Q: What is the target, and where does the binder sit on it?

A: It is odorant binding protein 4 from Mirini, a group of plant bugs. The modelled site takes in a largely hydrophobic helix near the N terminus, the loop after it, and helices and loops further along the chain. All structures and binding changes described here are computed, and would need confirming by experiment.

Q: The target sequence is: MDTHFGLLIASLAILHTANAVINKDYLEKVVTAKDKCLKEFNVDDSVVEDFIVRYNKPQSESGKCMVACYMEERGMMKDGKTITEQVMLDNQEKWIAATHVNMGKEVIDTCDKEVPNEKNDKCDLAVDYMMCLVKRGDEAGLPKMDVAQLKH

The starting minibinder, 75 residues long, is: SKSYFEQFLDSLSEYEKQELAENLRAMERLRRRIRKEKDGDFSERIKKTLRNSIRDLTKLVRKLLRRFRRMKRRQ

Backbone model:
């Protein structure tokens, strides 16, 4: 790494106070799929906040299946099974920084082991898998998606 | 007049600047966690993530520098 790299780092750290860690186009896809599935299952938006912020899994069938609907809409679940390749692509689309992508890959590898494709009920599987991603992502130090960003 | 370094910075898009800055912030956080974390397995996963991130960032910087050098030759 040459000296221009060191000067670049210092200048970018000073010049960029922007806090966008997630690609804008990705956020639009999340909101669109989320709103579609909330409407389809007649689920209140507070369930999303409870899930992401409080680690509260929905207990109702409609709330669980809303989560499965979201995964299906985003291509991460098909025929009642999680699709790791698509979860990895979703992770790659999400983060502006490759460092966050690499952290997310480790989280996905962990969650594939902790929540394998062994449940017959896709709604239970979806809730457990998505909760694993949220919890392990936070534990790993990935930036947390702000609920305000999801309401736009 | 602008220095060579300032001209390089001017050649970067806002997205590219954000990409570099966020990588550096995230890598520094990982480096600090390695110093604090004494659990061997968790520490090794963080080290692997950091190594991959250094490789990826190096590739990005080289790409941006090559593009900048090409732009300078056309001027």

How do they fit together?

A: Binder helix 1 lies against target L8, S11 and L12. Helix 2 reaches from the target's N-terminal region past I96 and T99 to A140, and helix 3 meets target F5, N102 and M103. Each candidate is built on the best design so far, the template, and compared with it.

Q: What happens with Y15L, M27L and S53L together?

A: Binder Y15 hydrogen-bonds to target N23 and rests on I96. Binder M27 and S53 both touch target T99, and the serine hydrogen-bonds to T99 and N102. Computed binding goes down sharply, with no reliable pose. Leucine cannot replace either hydroxyl group, which may matter, but the substitutions cannot be judged separately.

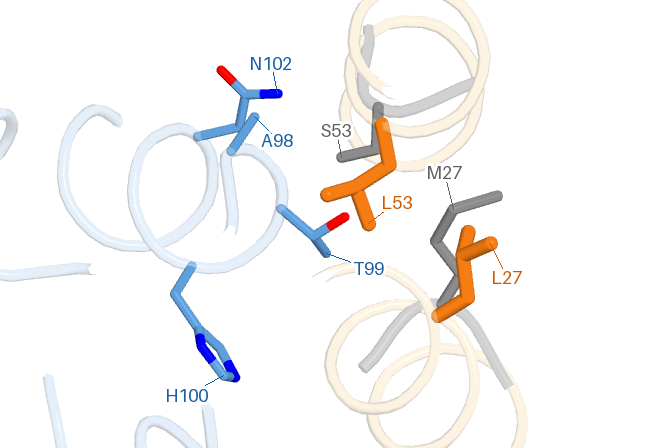
Binder S53L and M27L are overlaid on the template's pose, with old side chains gray, new ones orange, and target A98, T99, H100 and N102 blue. Only one of the repeated predictions is pictured each time, with dashes for its possible hydrogen bonds; the description keeps to bonds found in a majority of the models.

Q: And L24G?

A: L24, in binder helix 2, packs against target I9. This candidate scores far below the template and cannot be placed with confidence. Glycine removes a hydrophobic contact and tends to loosen helices, and either effect could be responsible.

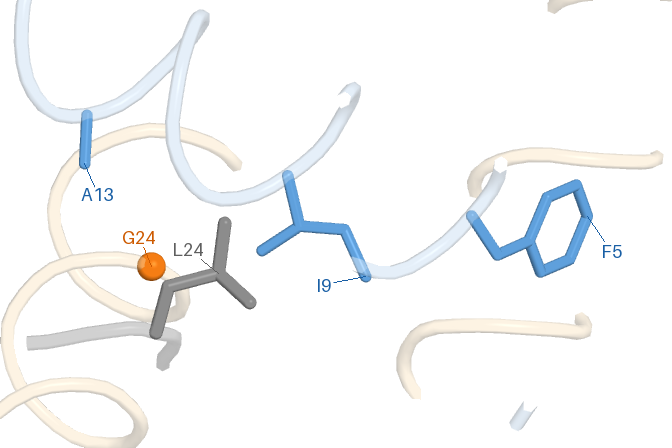
Binder L24G is shown with target F5, I9 and A13.

Q: What about L12Y, E22D and R33K?

A: Binder L12 sits in a loop without lasting target contact, E22 leans on target V21, and R33 lies against target A140, hydrogen-bonding to the backbone there and at E139. Computed binding goes down a long way, and the pose becomes uncertain. Aspartate and lysine preserve charge, so altered reach may be the trouble, though the tyrosine could also contribute.

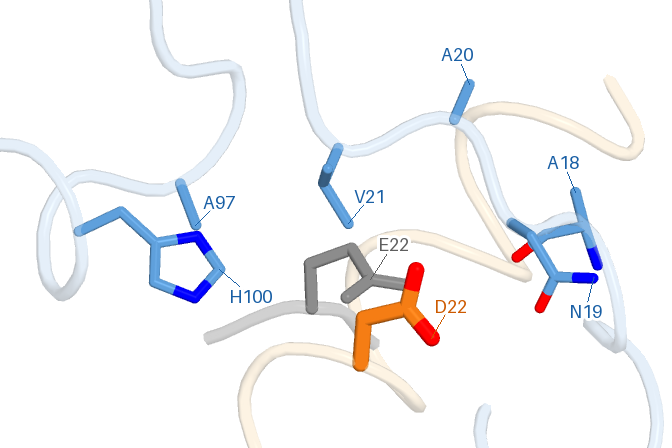
Binder E22D is overlaid on the template's pose near target A20, V21 and H100.

Q: How does F5Q fare?

A: F5, in binder helix 1, touches target L8 and S11. Computed binding goes up, and this candidate becomes the template. The glutamine still meets target L8, while binder L65 gains a contact with target F5. An aromatic ring seems unnecessary here, and removing it may let the helices settle differently.

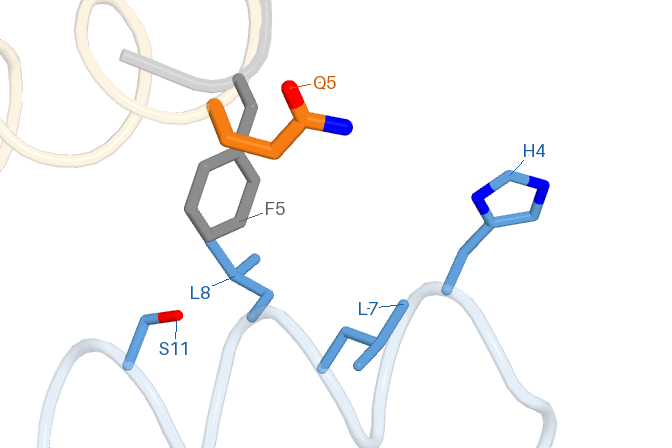
Binder F5Q appears beside target H4, L7, L8 and S11.

Q: What does M27I do?

A: M27, in binder helix 2, rests on target T99. The candidate scores below the template. Isoleucine only grazes that threonine, and binder S53 loses its hydrogen bond to it. A shorter side chain that branches near the backbone probably fits less well than flexible methionine.

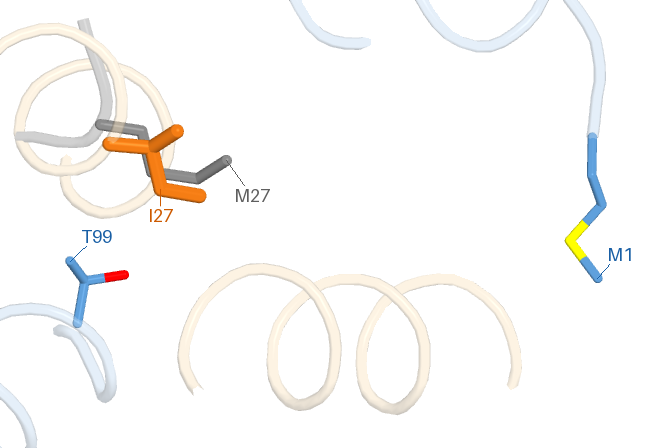
Binder M27I is drawn with target M1 and T99.

Q: How about K17L, L24P and R29V?

A: All lie in binder helix 2. In this template, K17 touches target L12 and H16, L24 touches target I9 and A13, and R29 hydrogen-bonds to target H100. Computed binding goes down steeply, leaving no trustworthy pose. Proline is the natural suspect because it interrupts a helix's backbone hydrogen bonds, but it is not tested alone.

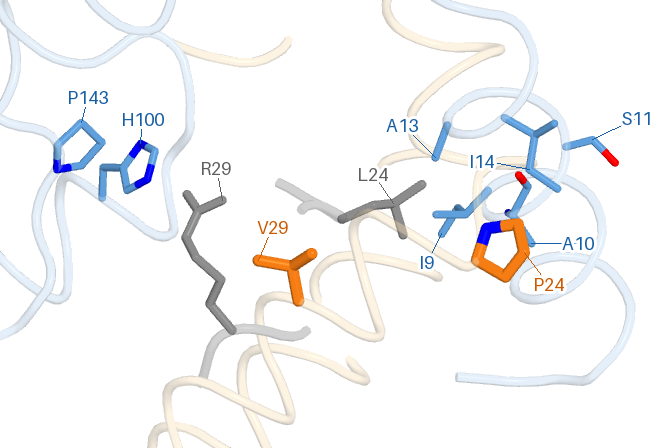
Binder L24P and R29V are overlaid on the template's pose with target I9, A13 and H100.

Q: What about A26L alone?

A: Binder A26 sits against target T99 and H100. The result scores far below the template. No dependable pose emerges, plausibly because helix 2 comes too close to the target here to accommodate leucine.

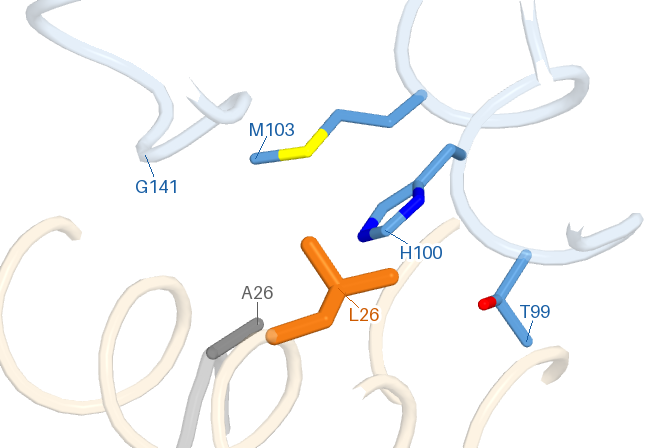
Binder A26L is shown among target T99, H100, M103 and G141.

Q: And L20A?

A: L20, also in binder helix 2, packs against target L12. Computed binding goes down heavily, and the binder has no clear placement. Alanine suits helices, so lost hydrophobic packing is a likelier cause than a broken helix.

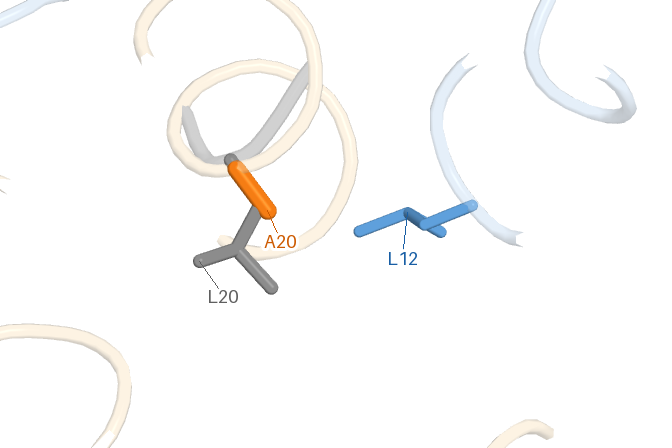
Binder L20A is overlaid on the template's pose beside target L12.

Q: What happens with R29V by itself?

A: Binder R29 hydrogen-bonds to target H100. Computed binding goes up greatly, and R29V joins F5Q in the template. Valine packs against target G141, and binder R45 gains a salt bridge with target E106. Meanwhile binder Q18, M27 and R33 lose their contacts with target A18, T99 and E139, respectively. A compact nonpolar group may suit this target loop better than a long charged one. Evidently R29V alone does not explain its earlier result alongside K17L and L24P.

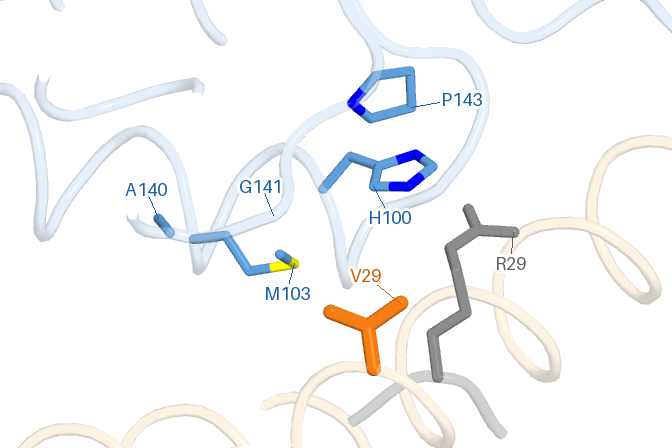
Binder R29V appears with target H100, M103, A140, G141 and P143.

Q: What comes of L9I, K17G and L24K?

A: In the current template, binder L9 just brushes target S11, while binder K17 and L24 make no consistent target contact. The candidate scores far below the template, with an unresolved pose. Those contacts do not explain it, although glycine could weaken helix 2, and lysine could put a charge in hydrophobic surroundings.

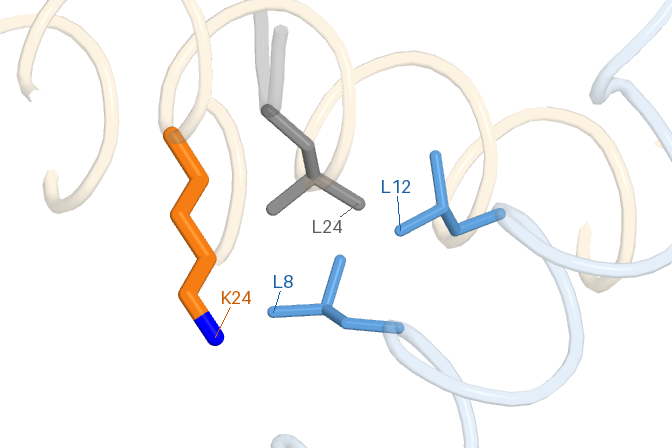
Binder L24K is overlaid on the template's pose near target L8 and L12.

Q: How does E22Q fare?

A: Binder E22 rests on V21 in a target loop. Computed binding goes down sharply, and no reliable pose remains. Glutamine is about the same size, which suggests a role for charge, but the contacts show no salt bridge to account for that.

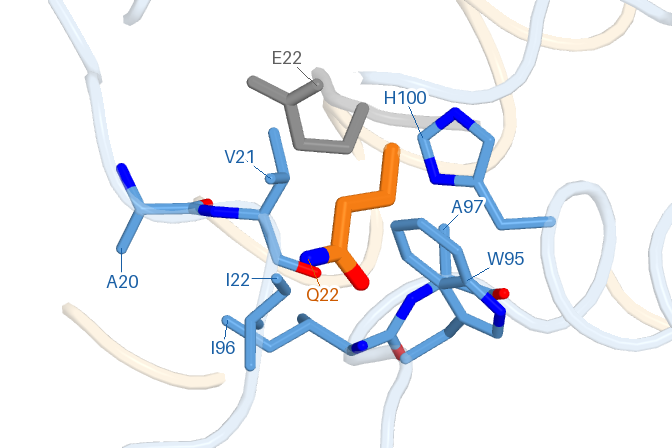
Binder E22Q is overlaid on the template's pose with target A20, V21, I96 and H100.

Q: And E22Q combined with R25K and L57F?

A: Binder E22 touches target V21, R25 hydrogen-bonds to the backbone of target H16, and binder L57, in helix 3, now has no persistent target contact. This candidate scores above the template, so all three substitutions carry forward. Q22 meets target A20 and V21, and binder M27 regains target T99. Neither K25 nor F57 steadily touches the target, yet one or both apparently change how the glutamine is tolerated. The contacts do not show how.

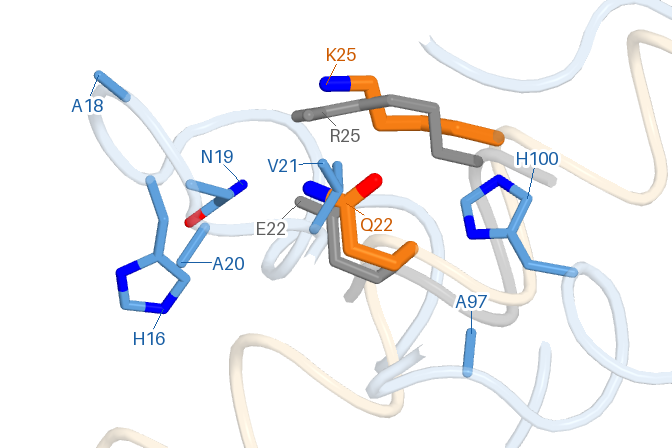
Binder E22Q and R25K are drawn with target H16, A20 and V21.

Q: What about N52Y, D56H and L65W?

A: In binder helix 3, N52 skims target N102, D56 hydrogen-bonds to it, and L65 lies against target F5. Computed binding goes down by a wide margin. The tyrosine still only skims target N102, the histidine meets target A98 instead, and the tryptophan covers target M1, D2 and F5. Binder L64 and F68 gain contacts, while L9 loses target L12. The added packing may fail to make up for the lost hydrogen bond, but no substitution is isolated.

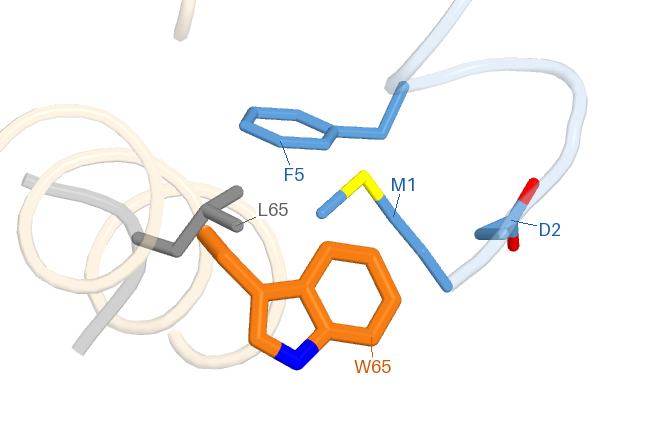
Binder L65W is shown with target M1, D2 and F5.

Q: What does A26G do?

A: Binder A26 still lies against target T99 and H100. Computed binding is about unchanged, and the template keeps alanine. Glycine lightly touches both residues and target M103. Together with A26L, this suggests that the position mainly needs to be small.

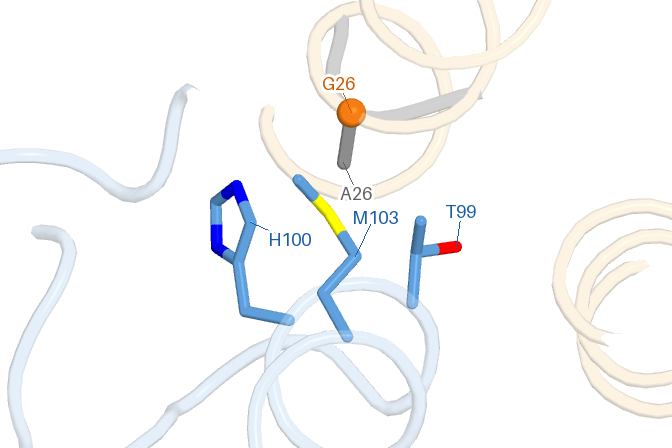
Binder A26G appears beside target T99, H100 and M103.

Q: How about Q5T, Q22E and R45K?

A: Binder Q5 touches target L8, Q22 touches target A20 and V21, and R45 now only grazes target E106. The combination scores below the template. Threonine keeps target L8, glutamate keeps only V21, and lysine ends up near target K113. Repulsion between the lysines and the lost A20 contact may outweigh new packing by binder L9, A21 and L24, though their shares are unknown.

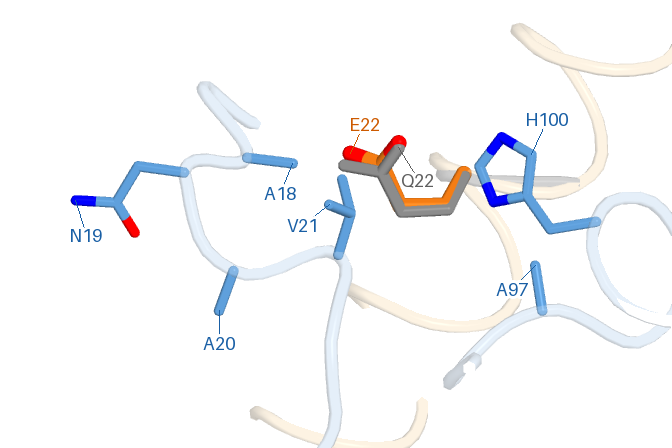
Binder Q22E is drawn near target A20, V21 and H100.

Q: And Q5R?

A: Binder Q5 rests on target L8. The candidate scores roughly level with the template, which keeps glutamine. Arginine reaches target I9 and L12 as well as L8, so this position seems to accept either long polar side chain without rewarding the extra contact.

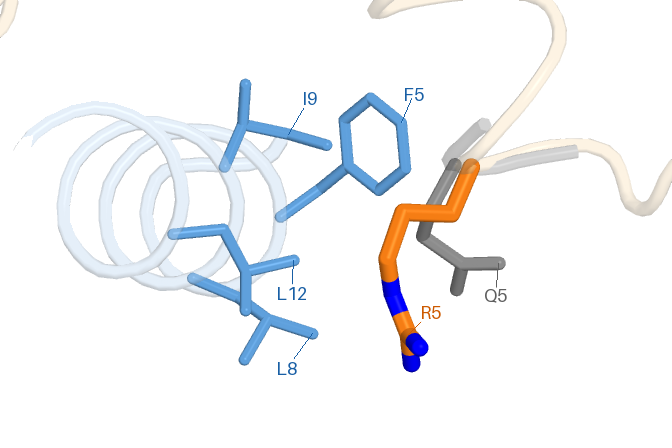
Binder Q5R is shown with target F5, L8, I9 and L12.

Q: What happens with Q18I?

A: Q18, in binder helix 2, brushes target N19, A20 and I96. Computed binding holds about steady, and the substitution is not kept. Isoleucine packs against target H16, A18, A20 and I96, binder E14 gains a hydrogen bond to target H16, and binder L9 and L24 add packing. Why this brings no benefit is unclear from the contacts.

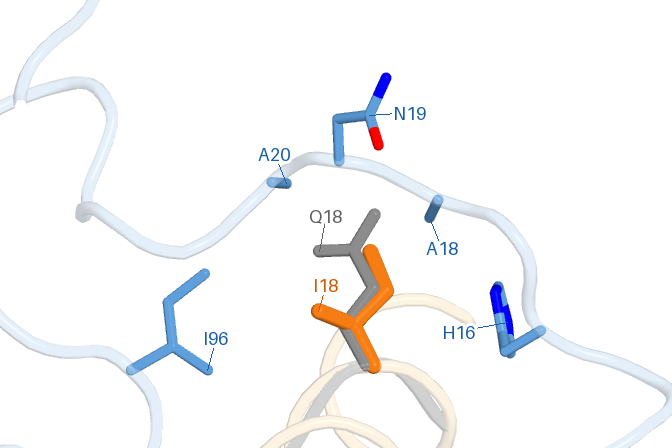
Binder Q18I appears among target H16, A18, N19, A20 and I96.

Q: What about E19D, Q22V and D56F?

A: Binder E19 lies against target I96, Q22 against target A20 and V21, and D56 hydrogen-bonds to target N102. This candidate scores far below the template and has no convincing pose. Aspartate and valine are shorter and less suited to helices than the residues they replace, and phenylalanine cannot keep the hydrogen bond. Any of these could contribute.

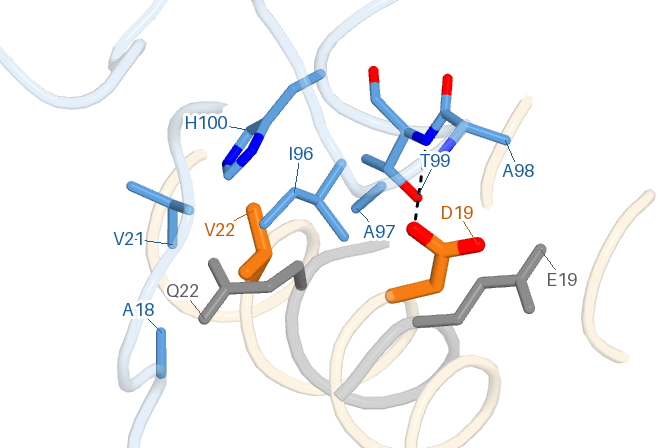
Binder Q22V and E19D are overlaid on the template's pose near target V21, I96 and A97.

Q: Which design ranks best overall?

A: The one carrying F5Q, E22Q, R25K, R29V and L57F. It scores far above the start, and its interface is predicted with confidence.

Its sequence is: SKSYQEQFLDSLSEYEKQELAQNLKAMEVLRRRIRKEKDGDFSERIKKTLRNSIRDFTKLVRKLLRRFRRMKRRQ

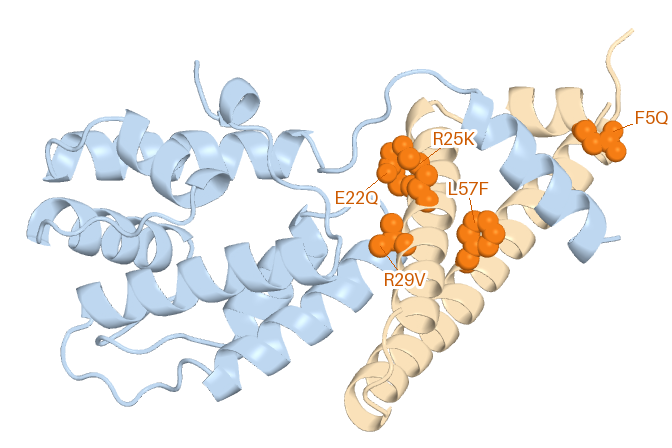
The whole final complex is shown with the target pale blue, the binder pale orange, and side chains that differ from the start as orange spheres.

Q: What does this target want from a binder?

A: The predictions favor an interface carried mainly by binder helix 2, with a small residue at 26 against target T99 and H100, methionine over isoleucine at 27, and valine over arginine at 29 beside target G141. They favor leucine at binder positions 20 and 24, near the target's hydrophobic N-terminal helix, and glutamine or arginine at 5. Glutamine at 22 is favored alongside K25 and F57, but not on its own.

The best model also keeps hydrogen bonds from binder Y15 to target N23, binder N23 to target T99, binder R33 to the backbone of target A140, and binder S53 and D56 to target N102, though none of these binder residues is varied alone. The predictions argue against bulk at 26 and against trimming either leucine. Less directly, they argue against proline or lysine at 24, and against trading those hydrogen bonds for hydrophobic packing.